# Substitutions in a minibinder against a bacterial DUF4325 protein

The target is a bacterial DUF4325 domain-containing protein.

Target sequence: MRIELKKFGTTLVSRPAGKEAWLAFQPVLKGILQDEKIIVDFDGIVVLTPSWADEFLTPLENNFKGKVKLVNIYNPSVEATLSILDQPPHTHHASRSDNKLSILRTLKCTSQDCQ

Starting binder sequence: SILEFIKIIYKFIEAVFDDDGDPRLARIIYKALAEQIRKISVSEELEKYKRQALKILAILHKVAIKALRERRRRRLQ

All structures and outcomes here come from comparing computed models of the complex, and none is measured.

## The first two helices and their connecting loop

The first trial combines A15M, D22L, I29F and A32I, and the prediction suggests much poorer binding than for the starting design, the initial reference. In that design, binder A15 lies against target V13 and binder I29 against target V47, while D22 grazes target I84 and A32 grazes target V46 and V47. The larger hydrophobic side chains may crowd these sites, but the variant cannot be placed reliably on the target, so its contacts are unknown.

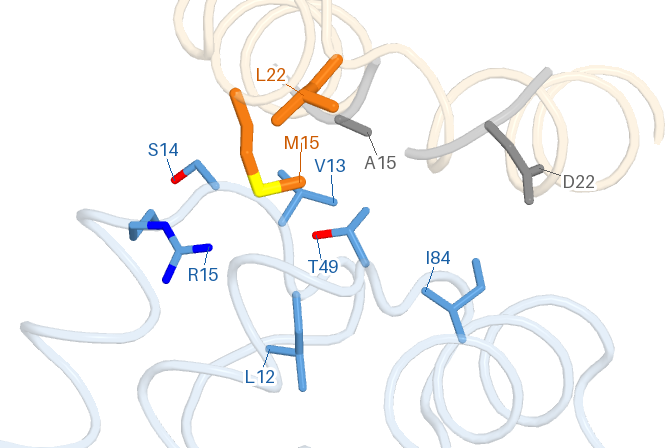
A15M and D22L overlaid on the earlier pose near target V13, T49 and I84, with old side chains gray, new ones orange and target residues blue. Here and below, any dashes link polar atoms that lie close in one sampled model; some don't hold up in repeat predictions, and the text doesn't count them.

If the binder undergoes D22I, I28W, A32Y and Q36I, the complex is expected to form far less readily. Binder I28 ordinarily rests on target P76 and S77, and Q36 on target V46. Two added aromatic rings could hold the second helix away from this surface, although the variant's position is too uncertain to tell.

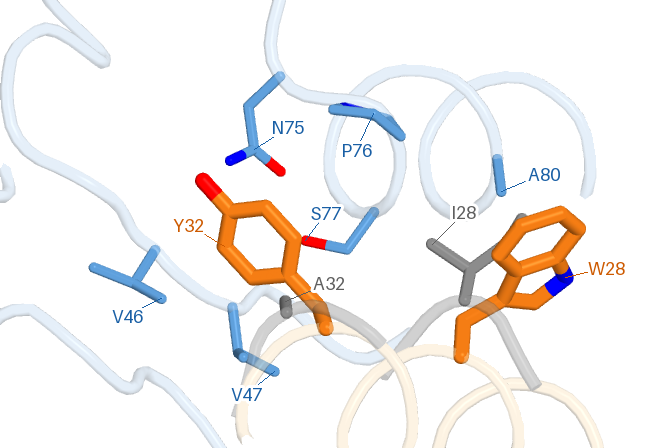
I28W and A32Y overlaid on the earlier pose, beside target V46, V47, P76 and S77.

Next to the reference, the L25F variant is predicted to bind worse. The leucine, in the binder's second helix, sits against target P50 and I84. Phenylalanine keeps both and reaches target T49 and A80, while binder K11 gains target V13. The added contacts bring no benefit, perhaps because a flat, rigid ring fits here less comfortably than a branched aliphatic chain.

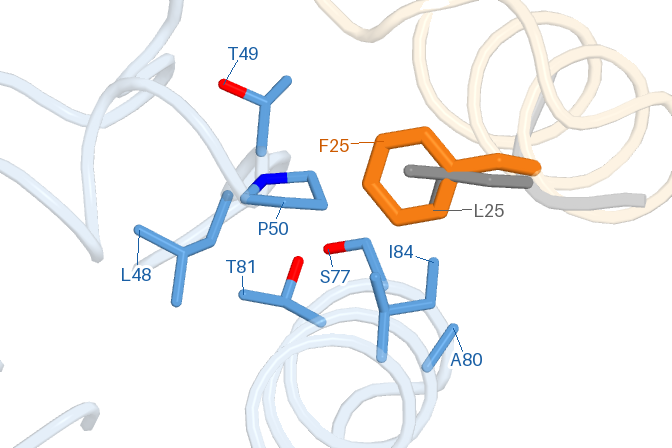
L25F among target T49, P50, A80 and I84.

With D18S, I28L, L33M and Q36K, affinity is estimated to be far below that of the reference. Binder D18 only brushes target S51, but the other positions form a row along the second helix, meeting target P76 and S77, V47, and V46 respectively. Reshaping that row may spoil its fit, though no dependable model of the complex emerges.

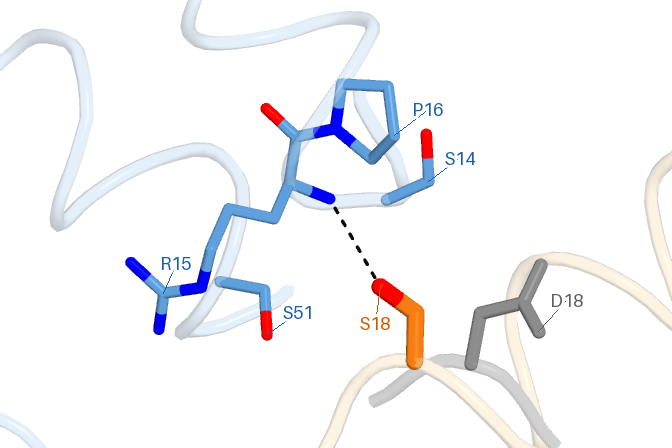
D18S near target S14, R15 and S51.

For this binder, G21V is predicted to help binding greatly, and the variant becomes the reference. The glycine, in the loop between the first two helices, has no stable partner, whereas valine rests against target T49. The loop's polar contacts also shift: binder D19 gives up its hydrogen bonds to target T49 and S51, and D18 now bonds to T49 and the S51 backbone. Valine plausibly both adds a nonpolar contact and restricts a flexible loop to a favorable shape.

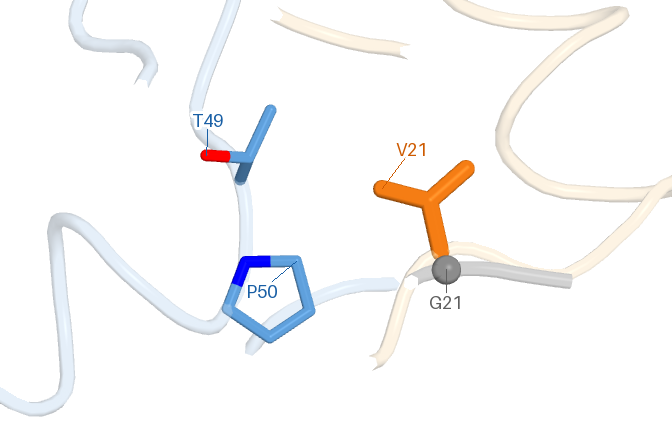
G21V beside target T49 and P50.

## The loop and its surroundings

Combining K11F, D20E, L25R and I29M is predicted to give much weaker binding. In the reference, binder K11 meets target T11 and I29 meets target V47. Binder D20 touches target P50, bonds to the H93 backbone and forms a salt bridge with R96, while binder L25 lies among target P50, S77 and I84. A charge in that largely nonpolar site could be costly, but the variant has no trustworthy placement in which to check this.

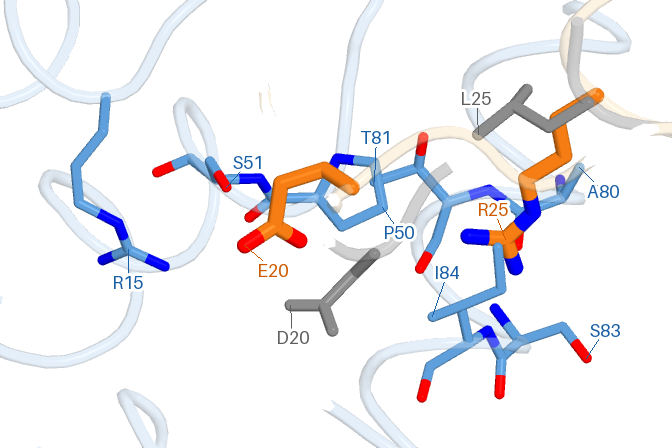
L25R and D20E overlaid on the earlier pose, near target R15, P50 and I84.

If the binder takes D19S, R24Q, L33S and R75K, the complex is predicted to form much less readily. Binder positions 19 and 75 lose target H93, position 24 loses its light touch on target A80, and serine at 33 no longer reaches target V47. Binder D18 also loses its bonds to target T49 and the S51 backbone. A new salt bridge from binder D20 to target R15 apparently cannot compensate.

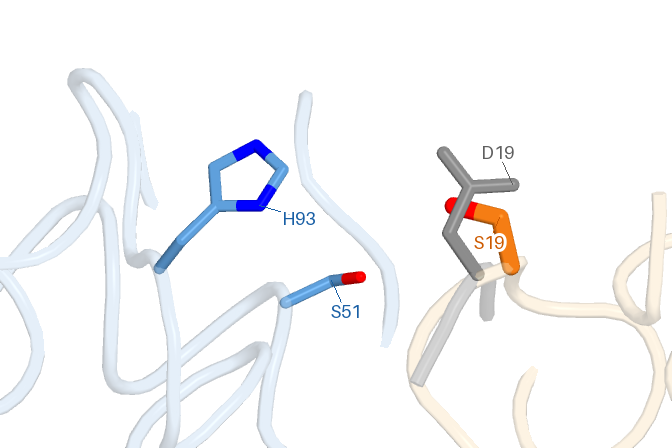
D19S with target S51 and H93.

Compared with the reference, the F5L variant is expected to bind about equally well, and the reference stands. Neither side chain at this position in the first helix maintains contact with the target, consistent with the neutral result.

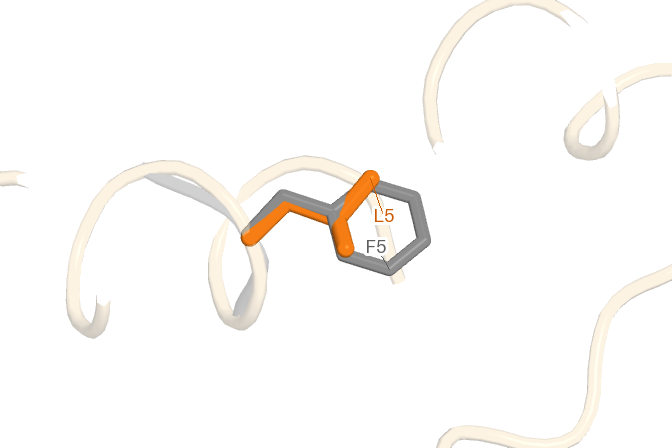
F5L, with no target residue close enough to be drawn.

The variant carrying V21A, A32T, L33S and R75K has a lower estimated affinity than the reference. Alanine at binder position 21 loses target T49 and merely skims P50, while threonine at 32 stays as marginal as the alanine it replaces. Positions 33 and 75 again lose their partners, and binder Q36 leaves target V46, although D22 settles against target I84. Reduced nonpolar contact is a likely cause, but no substitution is isolated.

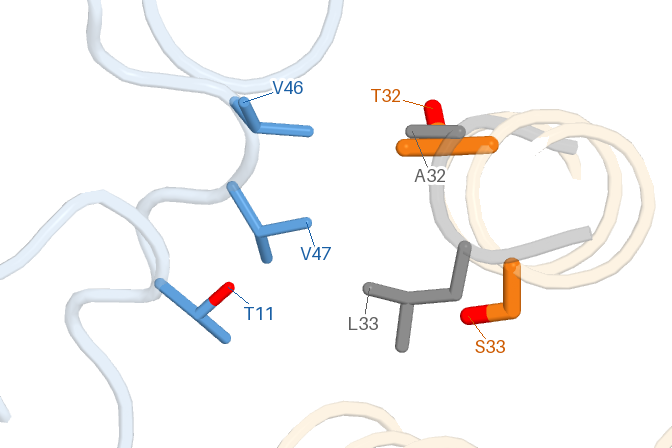
A32T and L33S opposite target T11, V46 and V47.

Together, F5L, D19P, R24K and E35N are predicted to help binding, and all four pass into the new reference. The contacts do not explain the gain. Binder positions 5 and 35 remain without partners, position 24 loses its slight contact with target A80, and position 19 trades target H93 for a faint touch on S51. Binder D18 rests less closely on target T49 but keeps its hydrogen bonds. Proline may stiffen the loop, yet only F5L has been examined alone, and it appeared neutral.

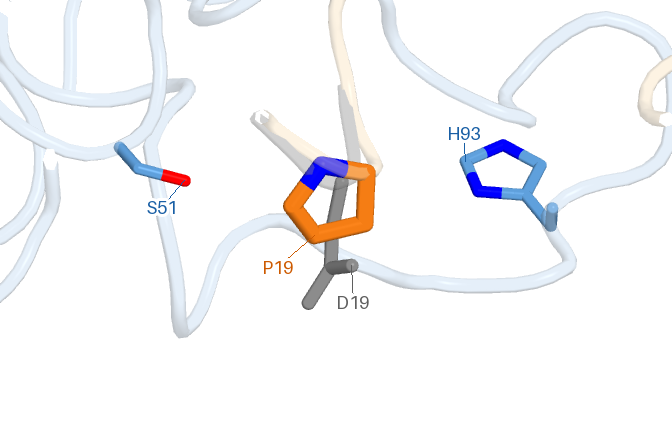
D19P with target S51 and H93.

## The second helix and its neighbors

For L25Y, the prediction suggests much poorer binding. Tyrosine retains the leucine's contacts with target P50, S77 and I84, adds A80, and hydrogen-bonds to target T81 and the backbones of L48 and S77. Binder V21, however, loses target T49. As with phenylalanine, an aromatic ring makes more contacts yet fares worse, which suggests that its bulk disturbs the surrounding fit.

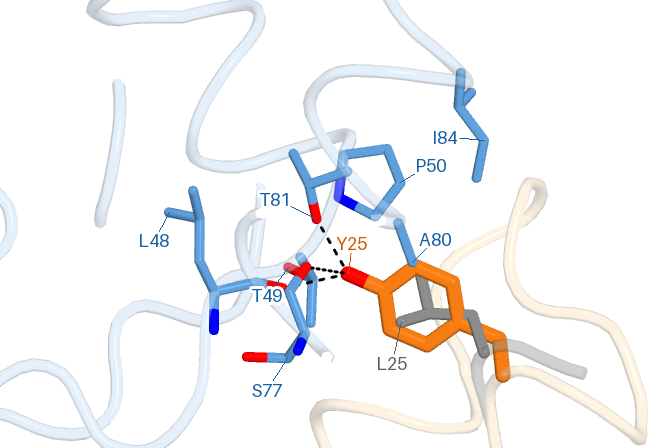
L25Y among target L48, P50, S77, T81 and I84.

With E14D, A15R, L33F and Q36R, the complex is expected to form far less readily. Binder E14 and A15 both lie against target V13 in the reference, while L33 and Q36 cover target V47 and V46. Long charged side chains and an aromatic ring may suit these valines poorly, but the variant's binding geometry remains unresolved.

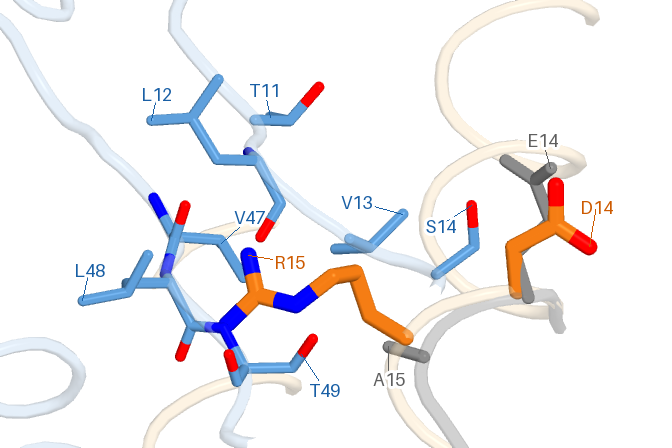
E14D and A15R overlaid on the earlier pose, near target V13, S14 and T49.

Relative to the reference, the variant with D22N, L33H, Q36H and K48H is predicted to bind much worse. Binder N22 meets target I84 more firmly and H33 still touches target V47, but H36 loses target V46, and position 48 remains out of contact. Elsewhere, binder V21 leaves target T49, I29 leaves target V47, E14 slides from target V13 to S14, and L25 gains target A80. The binder seems to shift at the expense of several nonpolar contacts.

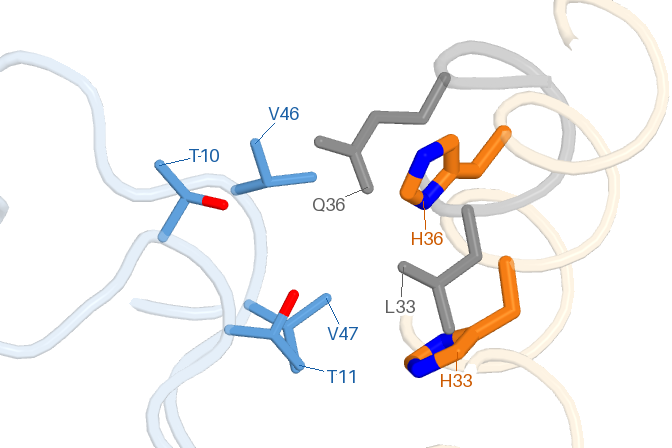
L33H and Q36H opposite target T11, V46 and V47.

## The loop and the flanking helical faces

Affinity after A15Q, P19L, D20E and D22F is estimated to be far lower than that of the reference. Binder A15 and D20 ordinarily rest on target V13 and P50, with P19 and D22 just reaching target S51 and I84. Every replacement is larger, and the loop loses its proline, so crowding or altered loop shape is possible. The model is too uncertain to distinguish them.

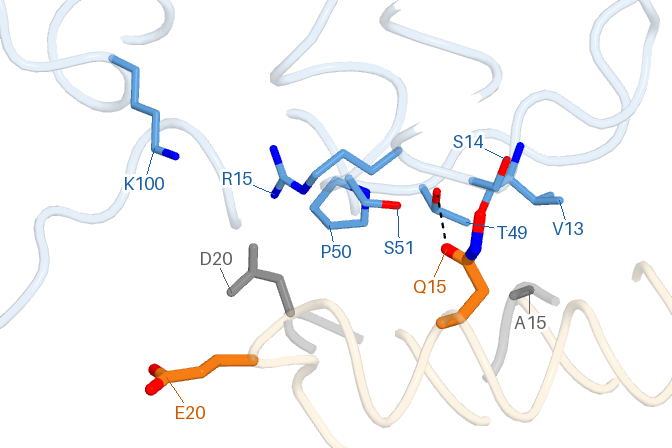
D20E and A15Q near target R15, V13, P50 and S51.

For this binder, A15P, D18K, P19N and Q36E are predicted to hinder binding severely, and no reliable bound arrangement is found. Lysine cannot accept hydrogen bonds as binder D18 can at target T49 and S51, and proline may distort the first helix where it meets target V13. The effects of the changes facing target S51 and V46 cannot be separated from these.

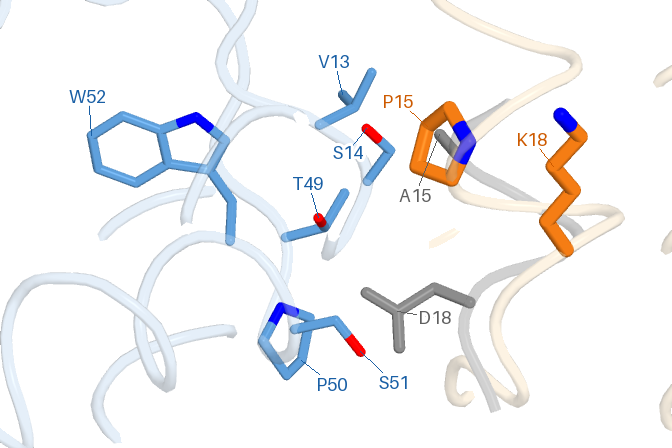
D18K and A15P overlaid on the earlier pose, beside target V13, T49 and S51.

The combination of D20E, A32K, L33A and Q36A is expected to give much weaker binding. Glutamate at binder position 20 preserves the contact with target P50, and lysine at 32 now lies against target V46. The alanines at 33 and 36, however, fall short of target V47 and V46. Uncovering these valines is a plausible cost that the lysine does not repay.

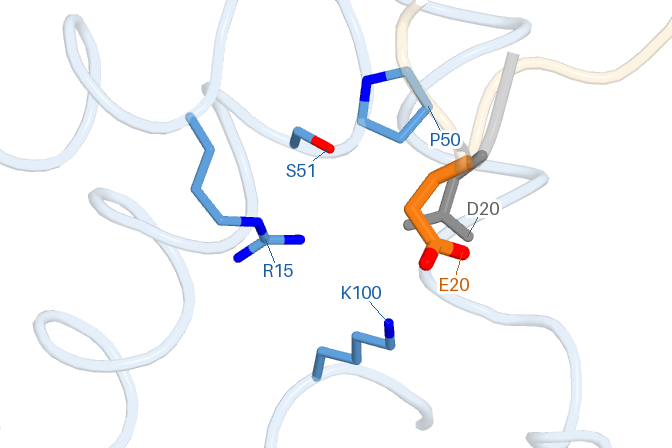
D20E near target R15, P50 and S51.

If the binder undergoes K24R, L33Q, Q36N and L68Y, the complex is predicted to form much less readily. Binder R24 regains a light touch on target A80, and position 68 stays clear of the target. Binder Q33 only grazes target T11 and V47, and N36 only grazes V46. Binder D18 also loses its bonds to target T49 and the S51 backbone, so both the nonpolar and polar parts of the modelled interface appear weakened.

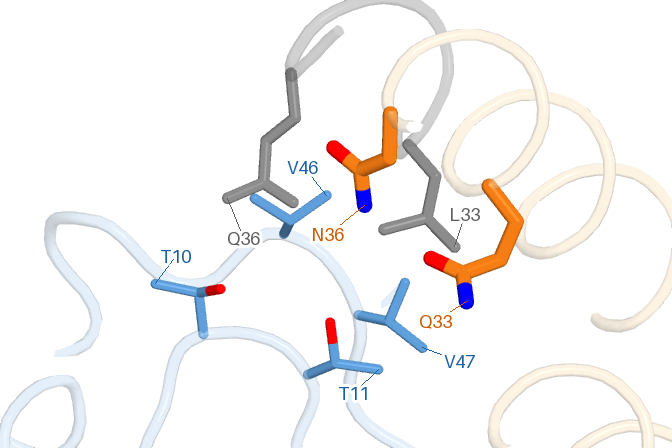
L33Q and Q36N opposite target T11, V46 and V47.

Beside the reference, the variant with K11Y, P19R, I28V and I29R is expected to bind far worse. It puts a ring opposite target T11, removes the loop proline, shortens the side chain against target P76 and S77, and places a charge opposite target V47. Each could be unfavorable, but the variant cannot be positioned with any certainty.

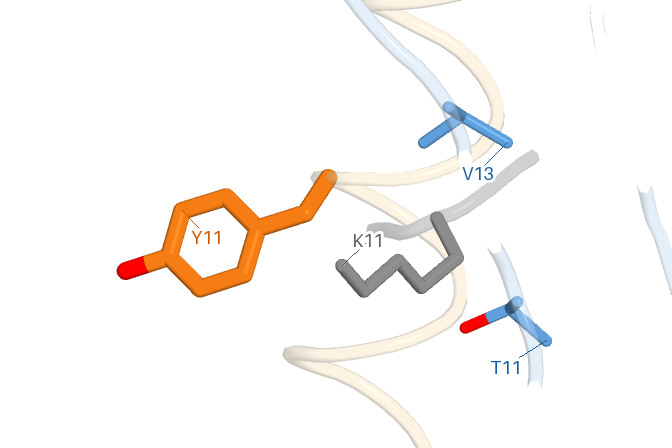
K11Y overlaid on the earlier pose, beside target T11 and V13.

The estimated affinity with E14L, A15D, D18L and I28V is far below that of the reference. Leucine at binder position 18 cannot make the aspartate's side-chain hydrogen bonds, aspartate at 15 brings a charge against target V13, and positions 14 and 28 change shape. Without a credible bound structure, these explanations remain tentative.

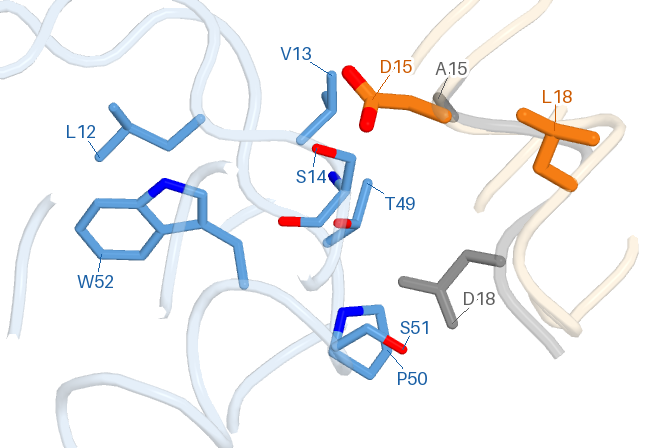
D18L and A15D overlaid on the earlier pose, near target V13, T49 and S51.

## The resulting interface

The best design carries F5L, D19P, G21V, R24K and E35N. Its interface is modelled with confidence, and it is predicted to bind far better than the starting design.

Final binder sequence: SILELIKIIYKFIEAVFDPDVDPKLARIIYKALANQIRKISVSEELEKYKRQALKILAILHKVAIKALRERRRRRLQ

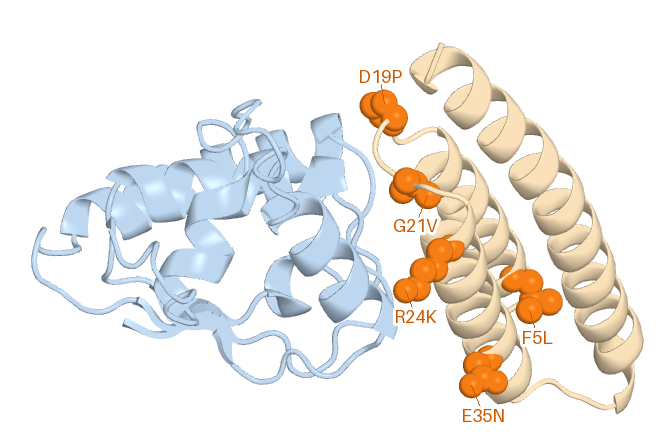
The final complex, with the target pale blue, the binder pale orange and side chains that differ from the start as orange spheres.

The predictions favor a binder loop that engages target T49, P50 and S51. Valine at binder position 21, against T49, is the one substitution predicted to help by itself. The favored loop also has D18 as a hydrogen-bonding partner for T49 and S51, D20 against P50, and proline at 19, whose individual contribution is unknown.

On the second helix, the predictions favor aliphatic side chains: L25 against target P50, S77 and I84, I28 against P76 and S77, and I29 and L33 against V47, with Q36 long enough to reach V46. On the first helix, K11 meets target T11, while E14 and the small A15 meet V13. Apart from position 25, these helical preferences rest on combined substitutions and are less certain.

The clearest thing to avoid is an aromatic ring at binder position 25, even one that adds hydrogen bonds. Variants that shorten positions 33 and 36, replace D18, or put bulk or charge at positions 15 and 29 also fare poorly in the predictions, which favor a close fit of modest side chains over additional contacts.